# Fitting an antibody to dynein light chain roadblock

This site on dynein light chain roadblock, from Bilateria, mixes greasy side chains with charged groups, polar helices and exposed loop backbone. A binder has to cover the hydrophobic parts while replacing the hydrogen bonds that polar groups lose when water is displaced.

Target sequence: MSQEVEETLKRIQSHKGVVGTIVVNNEGIPVKSTLDNTTTVQYAGLMSQLADKARSVVRDLDPSNDMTFLRVRSKKHEIMVAPDKDFILIVIQNPTD

Starting antibody Fv: VH: QVQLVQSGAEVKKPGASVKVSCKASGYNFESYAMHWVRQAPGQGLEWMGYIHAGLDKTKYNEKFKGKATMTSDTSASTAYMELSSLRSDDTAVYYCARLSDEGSGLGYWGQGTTVTVSS VL: DIVMTQSPSTLSASVGDRVTITCKASQSISDYLAWYQQKPGKAPKLLISDATSLESGVPSRFSGSGSGTEFTLTISSLQPDDFATYFCQQYFDTPLTFGQGTKLEIK

Computed backbone of the complex, before any changes:
Amino acid sequence: MSQEVEETLKRIQSHKGVVGTIVVNNEGIPVKSTLDNTTTVQYAGLMSQLADKARSVVRDLDPSNDMTFLRVRSKKHEIMVAPDKDFILIVIQNPTD
Amino acid sequence: QVQLVQSGAEVKKPGASVKVSCKASGYNFESYAMHWVRQAPGQGLEWMGYIHAGLDKTKYNEKFKGKATMTSDTSASTAYMELSSLRSDDTAVYYCARLSDEGSGLGYWGQGTTVTVSS
Amino acid sequence: DIVMTQSPSTLSASVGDRVTITCKASQSISDYLAWYQQKPGKAPKLLISDATSLESGVPSRFSGSGSGTEFTLTISSLQPDDFATYFCQQYFDTPLTFGQGTKLEIK
């Protein structure tokens, strides 16, 4: 995992309201996390599957389009999934405004 | 600078309870779990569990369920561990700890709180 | 529970020696292994995460190797400051578990 990705993770993790971050590679394997392994695998698996479906929906609606990020807000948290070229970034944060 | 400062030593009688505190500073308290690790005199290290205030998640080592209760006060950036129905074999040093910034090992440790249980 | 077994339990060595401590896991833990140093009356100090990654500020004479079920901590040239107890710890699955420790004593 590149130094640039690690520096970005540190910056994100320092923001008020962020309660966790996970990086998942193209094979769906978590490669970096602020959470314990069991929790990391659970979030990575479920959110990767959801993001894959959302990407398909965006592409089916407009084949020239591509999903850039997905945000899911629940009662307790907001989860952002941001695909990148070689990995997926998952950020768990407090729901705000 | 991440710092974990624990409450002072405690001497208790069997059957009593004790509540150890761990005040965190230098980072976003909600971003990391606080782990608890104990060390009996002359013995190795035992992981007791963690509390993650931001995720509202607590995980206990099964060995310590019913013995330990982990709570936190996010506004005070403080984690707590209460030990109930104390016995002499609960005599130990209790540490709070947080993951390292760089890896998944426990990189930040409190100074330890000695709990002595004697009749 | 994943059992972590260290060997040897006690190691006597002289300043300048190369020492190796072994840690075996009862099942594969990939590279989810940390090494700690502890001196009497002090909290443990993290030396290595992810089996091989040296923590900032830890001297380069410390190195880690291994994956799966067998791991080693090596001190290439022992210094007076290195006489301590060393623990391995897995974080592959809960409960997190430590090895029983290896006490490194002056010969």

All structures and changes in binding described here are computed, not measured. Antibody residues are labelled heavy or light and numbered sequentially along each chain. Each candidate is built on the best design so far and compared with it, and only improvements are carried forward.

## 1. Heavy S31R

Heavy S31R is predicted to bind worse. In CDR-H1, the serine rests against target Q13 and hydrogen-bonds to its side chain and to the backbone of target Q13 and V18. Arginine may be hard to accommodate in this design, though its placement is uncertain.

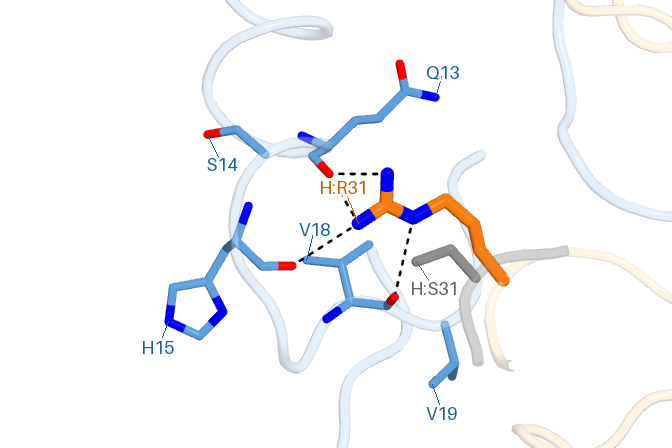
Heavy S31R, with the old side chain gray, the new one orange, and target residues including Q13 and V18 blue. Each close-up shows one of several predicted models, with close polar atoms joined by dashes; the text goes by what most predictions agree on, which may be fewer bonds.

## 2. Heavy L55T

Heavy L55T is expected to hurt badly. The CDR-H2 leucine sits against a hydrophobic patch formed by target V19, L35 and I92. No reliable structure emerges, but the shorter, more polar threonine probably covers that patch poorly.

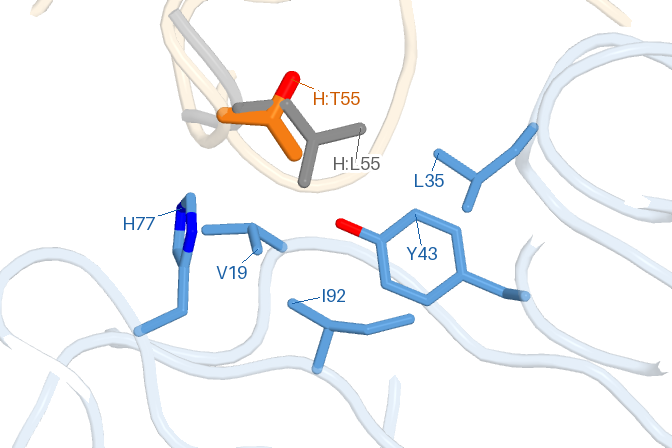
Heavy L55T beside target V19, L35 and I92.

## 3. Heavy Y50S

Heavy Y50S makes a far poorer predicted binder. This CDR-H2 tyrosine lies against target D36 and hydrogen-bonds to it. Serine cannot be placed with confidence; it retains a hydroxyl but presumably lacks the reach.

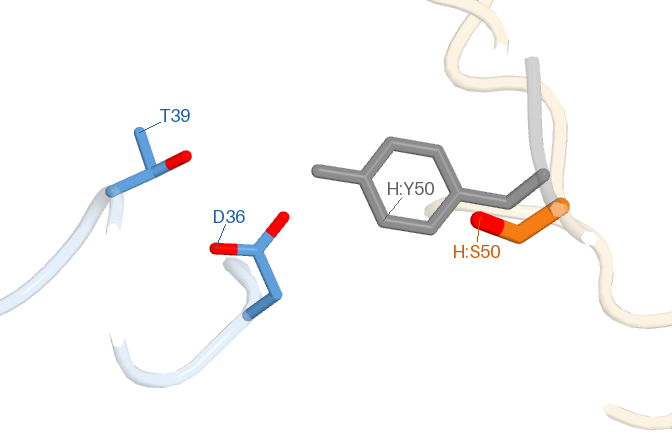
Heavy Y50S with target D36 and T39.

## 4. Light Y32D

Light Y32D leaves predicted binding about the same and is not kept. In CDR-L1, a ring resting on target N37 gives way to a hydrogen bond with that residue. Elsewhere, heavy Y32 gains a hydrogen bond to target Q13, while heavy D56 loses its salt bridge to target K76. These changes may cancel.

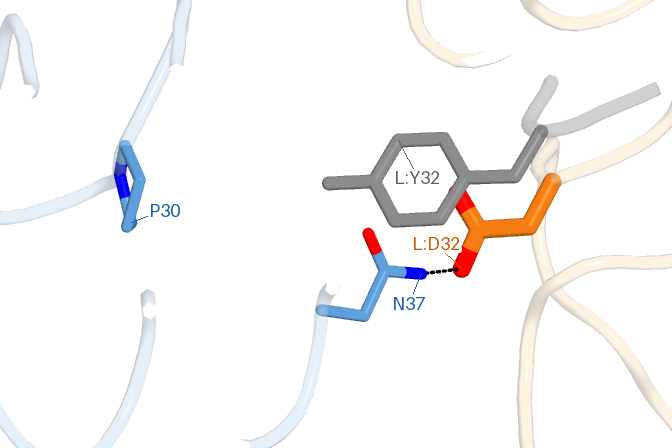
Light Y32D near target P30 and N37.

## 5. Heavy E102R

With heavy E102R, the antibody is much less likely to bind, by the model. The CDR-H3 glutamate only grazes target K32. Reversing its charge could repel that lysine, but there is no dependable structure to confirm this.

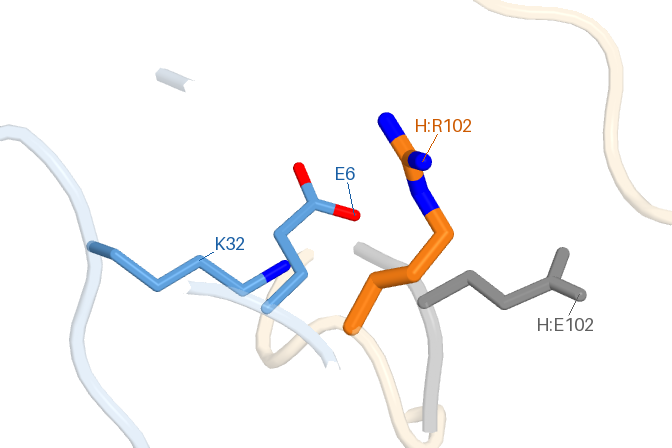
Heavy E102R laid onto the earlier design's pose, with target E6 and K32.

## 6. Heavy L55F

Heavy L55F is expected to hurt. Phenylalanine preserves the greasy character facing target V19, L35 and I92, but its position is unresolved. Together with threonine's larger penalty, this suggests that the patch suits both leucine's hydrophobicity and its shape.

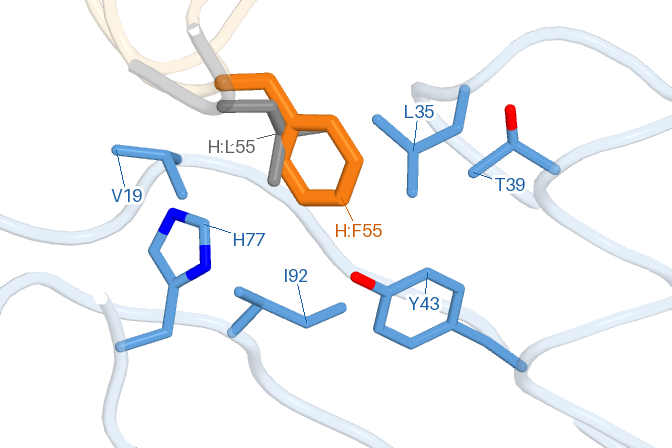
Heavy L55F with target V19, L35, Y43 and I92.

## 7. Heavy L99K

Heavy L99K is predicted to bind far worse. The CDR-H3 leucine merely brushes target T34, so its contacts do not explain the loss. The mutant's arrangement is uncertain, but burying a charge among the antibody's loops could be costly.

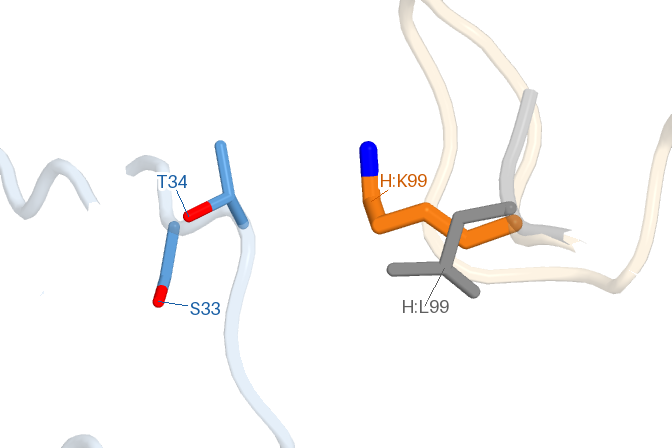
Heavy L99K beside target S33 and T34.

## 8. Heavy Y50L

Heavy Y50L yields a much poorer predicted binder. Leucine cannot reproduce tyrosine's hydrogen bond to target D36, and the model settles on no clear structure. Since serine also fares badly, the position appears to need a hydroxyl held out on a ring.

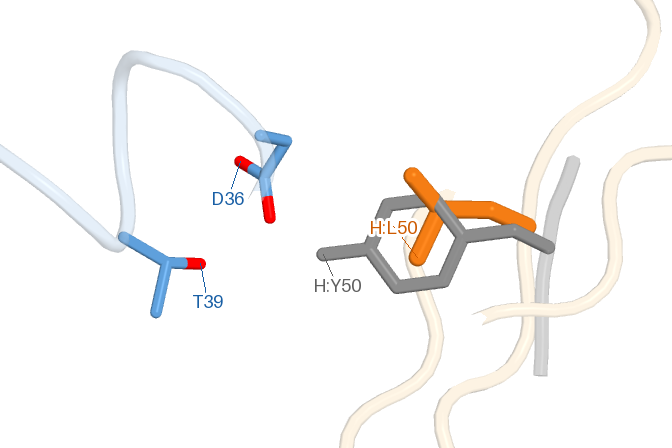
Heavy Y50L with target D36 and T39.

## 9. Heavy E30I

Heavy E30I is predicted to bind better, giving a new best design so far. The CDR-H1 glutamate hardly reaches target V18, V19 and N94, whereas isoleucine nestles against target G17, V18 and V19. A nonpolar side chain plausibly suits this valine-rich stretch better than a charge. Heavy N28 also gains a hydrogen bond to the backbone of target K16.

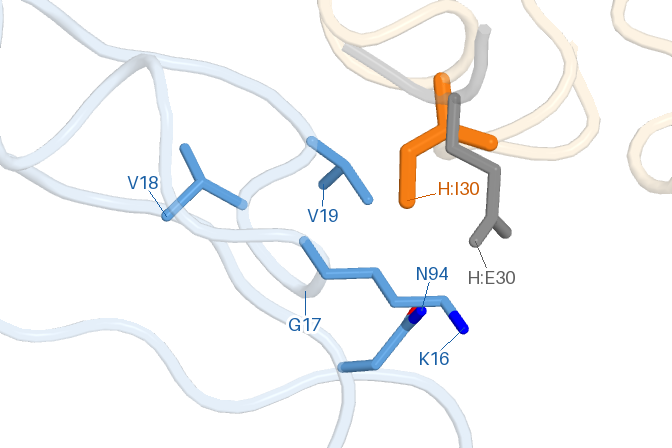
Heavy E30I alongside target G17, V18 and V19.

## 10. Light L96Y

Light L96Y is expected to help and is carried forward. The CDR-L3 leucine has no lasting contact with the target. Tyrosine lies against target D36 and T38, hydrogen-bonding to both side chains and to the T38 backbone, so its length and hydroxyl seem well matched to this polar spot.

Heavy Y50 adds a hydrogen bond to target T39, as does the light Y91 backbone to target N37. Heavy N28 loses its bond to target K16.

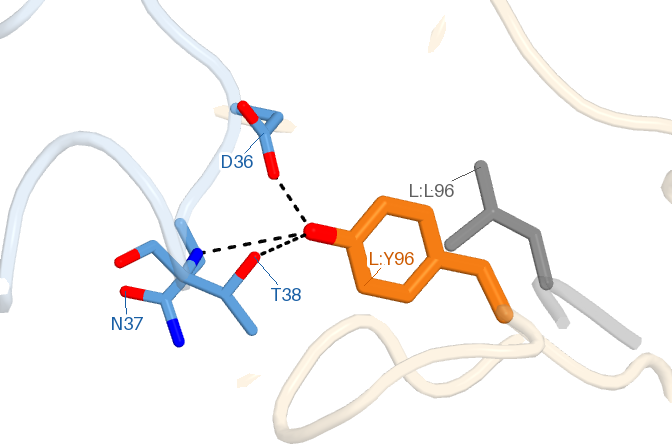
Light L96Y with target D36, N37 and T38.

## 11. Heavy N28S

Heavy N28S makes little difference to predicted binding and is set aside. The CDR-H1 asparagine hydrogen-bonds to the backbone of target H15 and V18, while serine only skims target Q13 and V18. Heavy S31 also loses a backbone hydrogen bond to target T34, but new packing between heavy L55 and target V19 may compensate.

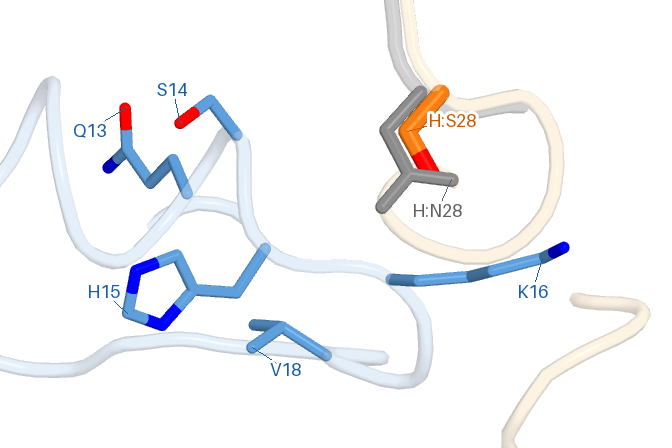
Heavy N28S near target Q13, H15 and V18.

## 12. Heavy I30M + heavy G54M

By the model, heavy I30M + heavy G54M is far less likely to bind. Beforehand, the isoleucine touches target G17 and V19, and the CDR-H2 glycine's backbone hydrogen-bonds to target H77. Neither methionine can be positioned reliably. Crowding where glycine had no side chain is plausible, but either mutation could be responsible.

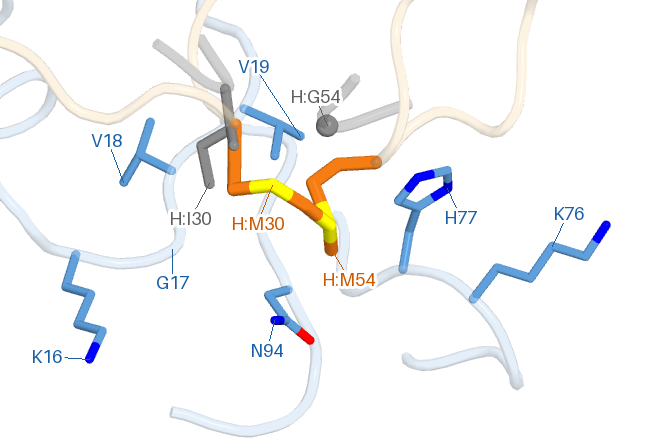
Heavy I30M + heavy G54M with target G17, V19 and H77.

## 13. Heavy S31R + light Y91N

Heavy S31R + light Y91N is a better predicted binder, and both mutations are kept. The serine hydrogen-bonds to the backbone of target V18 and, through its own backbone, to target T34. Arginine instead lies along target Q13 and bonds to the backbone of target Q13, H15 and V18, as suits a long hydrogen-bond donor. In CDR-L3, light N91 retains only a glancing contact with target N37, losing the backbone bond.

Heavy N28 shifts its bonding from the backbone of target H15 and V18 to that of K16, and heavy I30 leaves target G17. Arginine alone was unfavorable in candidate 1, so context may matter, and neither mutation can take sole credit.

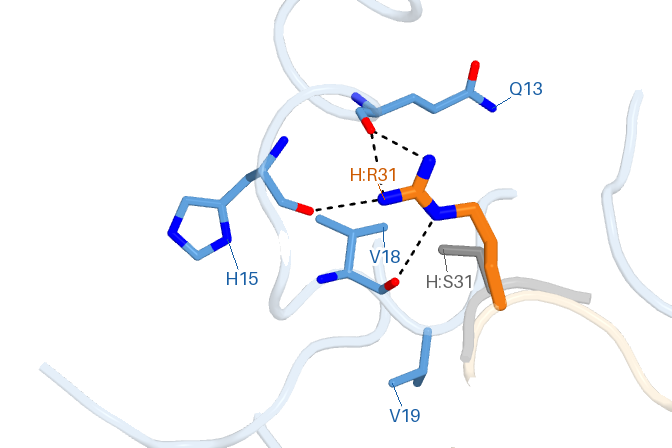
Heavy S31R beside target Q13, H15 and V18.

## 14. Heavy Y32S

Heavy Y32S is predicted to bind worse. The CDR-H1 tyrosine leans on target T34, whereas serine makes no persistent contact. The ring probably supplies useful packing.

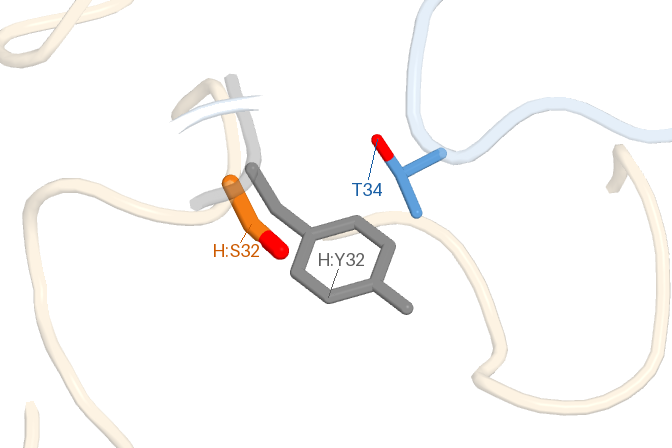
Heavy Y32S with target T34.

## 15. Light Y96T

Light Y96T is expected to hurt greatly. Tyrosine's hydrogen bonds to target D36 and T38 vanish, along with its packing on D36. Like the original leucine, threonine never steadily engages the target, suggesting that a hydroxyl is useful here only with enough reach.

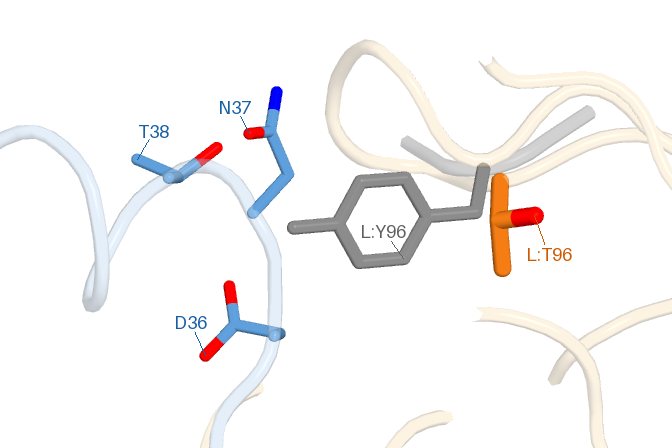
Light Y96T near target D36, N37 and T38.

## 16. Heavy R31S + heavy K57V

Predicted binding is roughly unchanged by heavy R31S + heavy K57V, so neither is kept. Of arginine's contacts, serine retains only the bond to the target V18 backbone. In CDR-H2, valine loses lysine's hydrogen bond to target T39. Heavy N28 regains its bond to the target H15 backbone and heavy I30 returns to target G17, perhaps offsetting these losses.

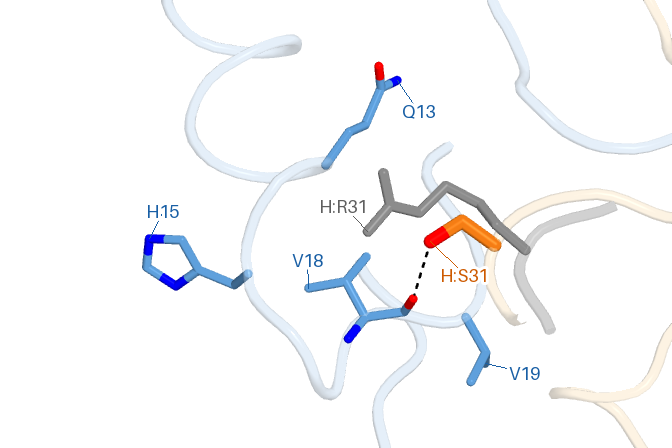
Heavy R31S with target Q13, H15 and V18.

## The final design and what this target wants

Candidate 13 is the best overall and is predicted to bind far better than the start. It carries heavy E30I + heavy S31R + light Y91N + light L96Y.

Final sequence: VH: QVQLVQSGAEVKKPGASVKVSCKASGYNFIRYAMHWVRQAPGQGLEWMGYIHAGLDKTKYNEKFKGKATMTSDTSASTAYMELSSLRSDDTAVYYCARLSDEGSGLGYWGQGTTVTVSS VL: DIVMTQSPSTLSASVGDRVTITCKASQSISDYLAWYQQKPGKAPKLLISDATSLESGVPSRFSGSGSGTEFTLTISSLQPDDFATYFCQQNFDTPYTFGQGTKLEIK

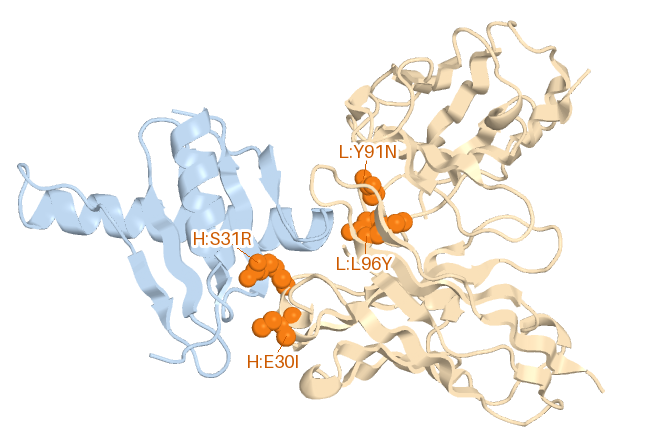
The whole final complex, with the target pale blue, the binder pale orange, and side chains that differ from the start as orange spheres.

The predictions favor tyrosines at heavy 50 and light 96, long enough to hydrogen-bond with the polar cluster of target D36, T38 and T39. Around target V19 and L35, they favor branched hydrophobic residues: isoleucine at heavy 30 and leucine at heavy 55 and 99. Tyrosine at heavy 32 adds packing against target T34.

Heavy 28 and light 32 appear more tolerant. Arginine at heavy 31 reaches exposed target backbone, but is favored only in a later design alongside light N91, and it may be dispensable.

The predictions argue against shortening the tyrosines at heavy 32, heavy 50 and light 96, making heavy 55 polar or aromatic, placing positive charge at heavy 99 or 102, and introducing methionines together at heavy 30 and 54.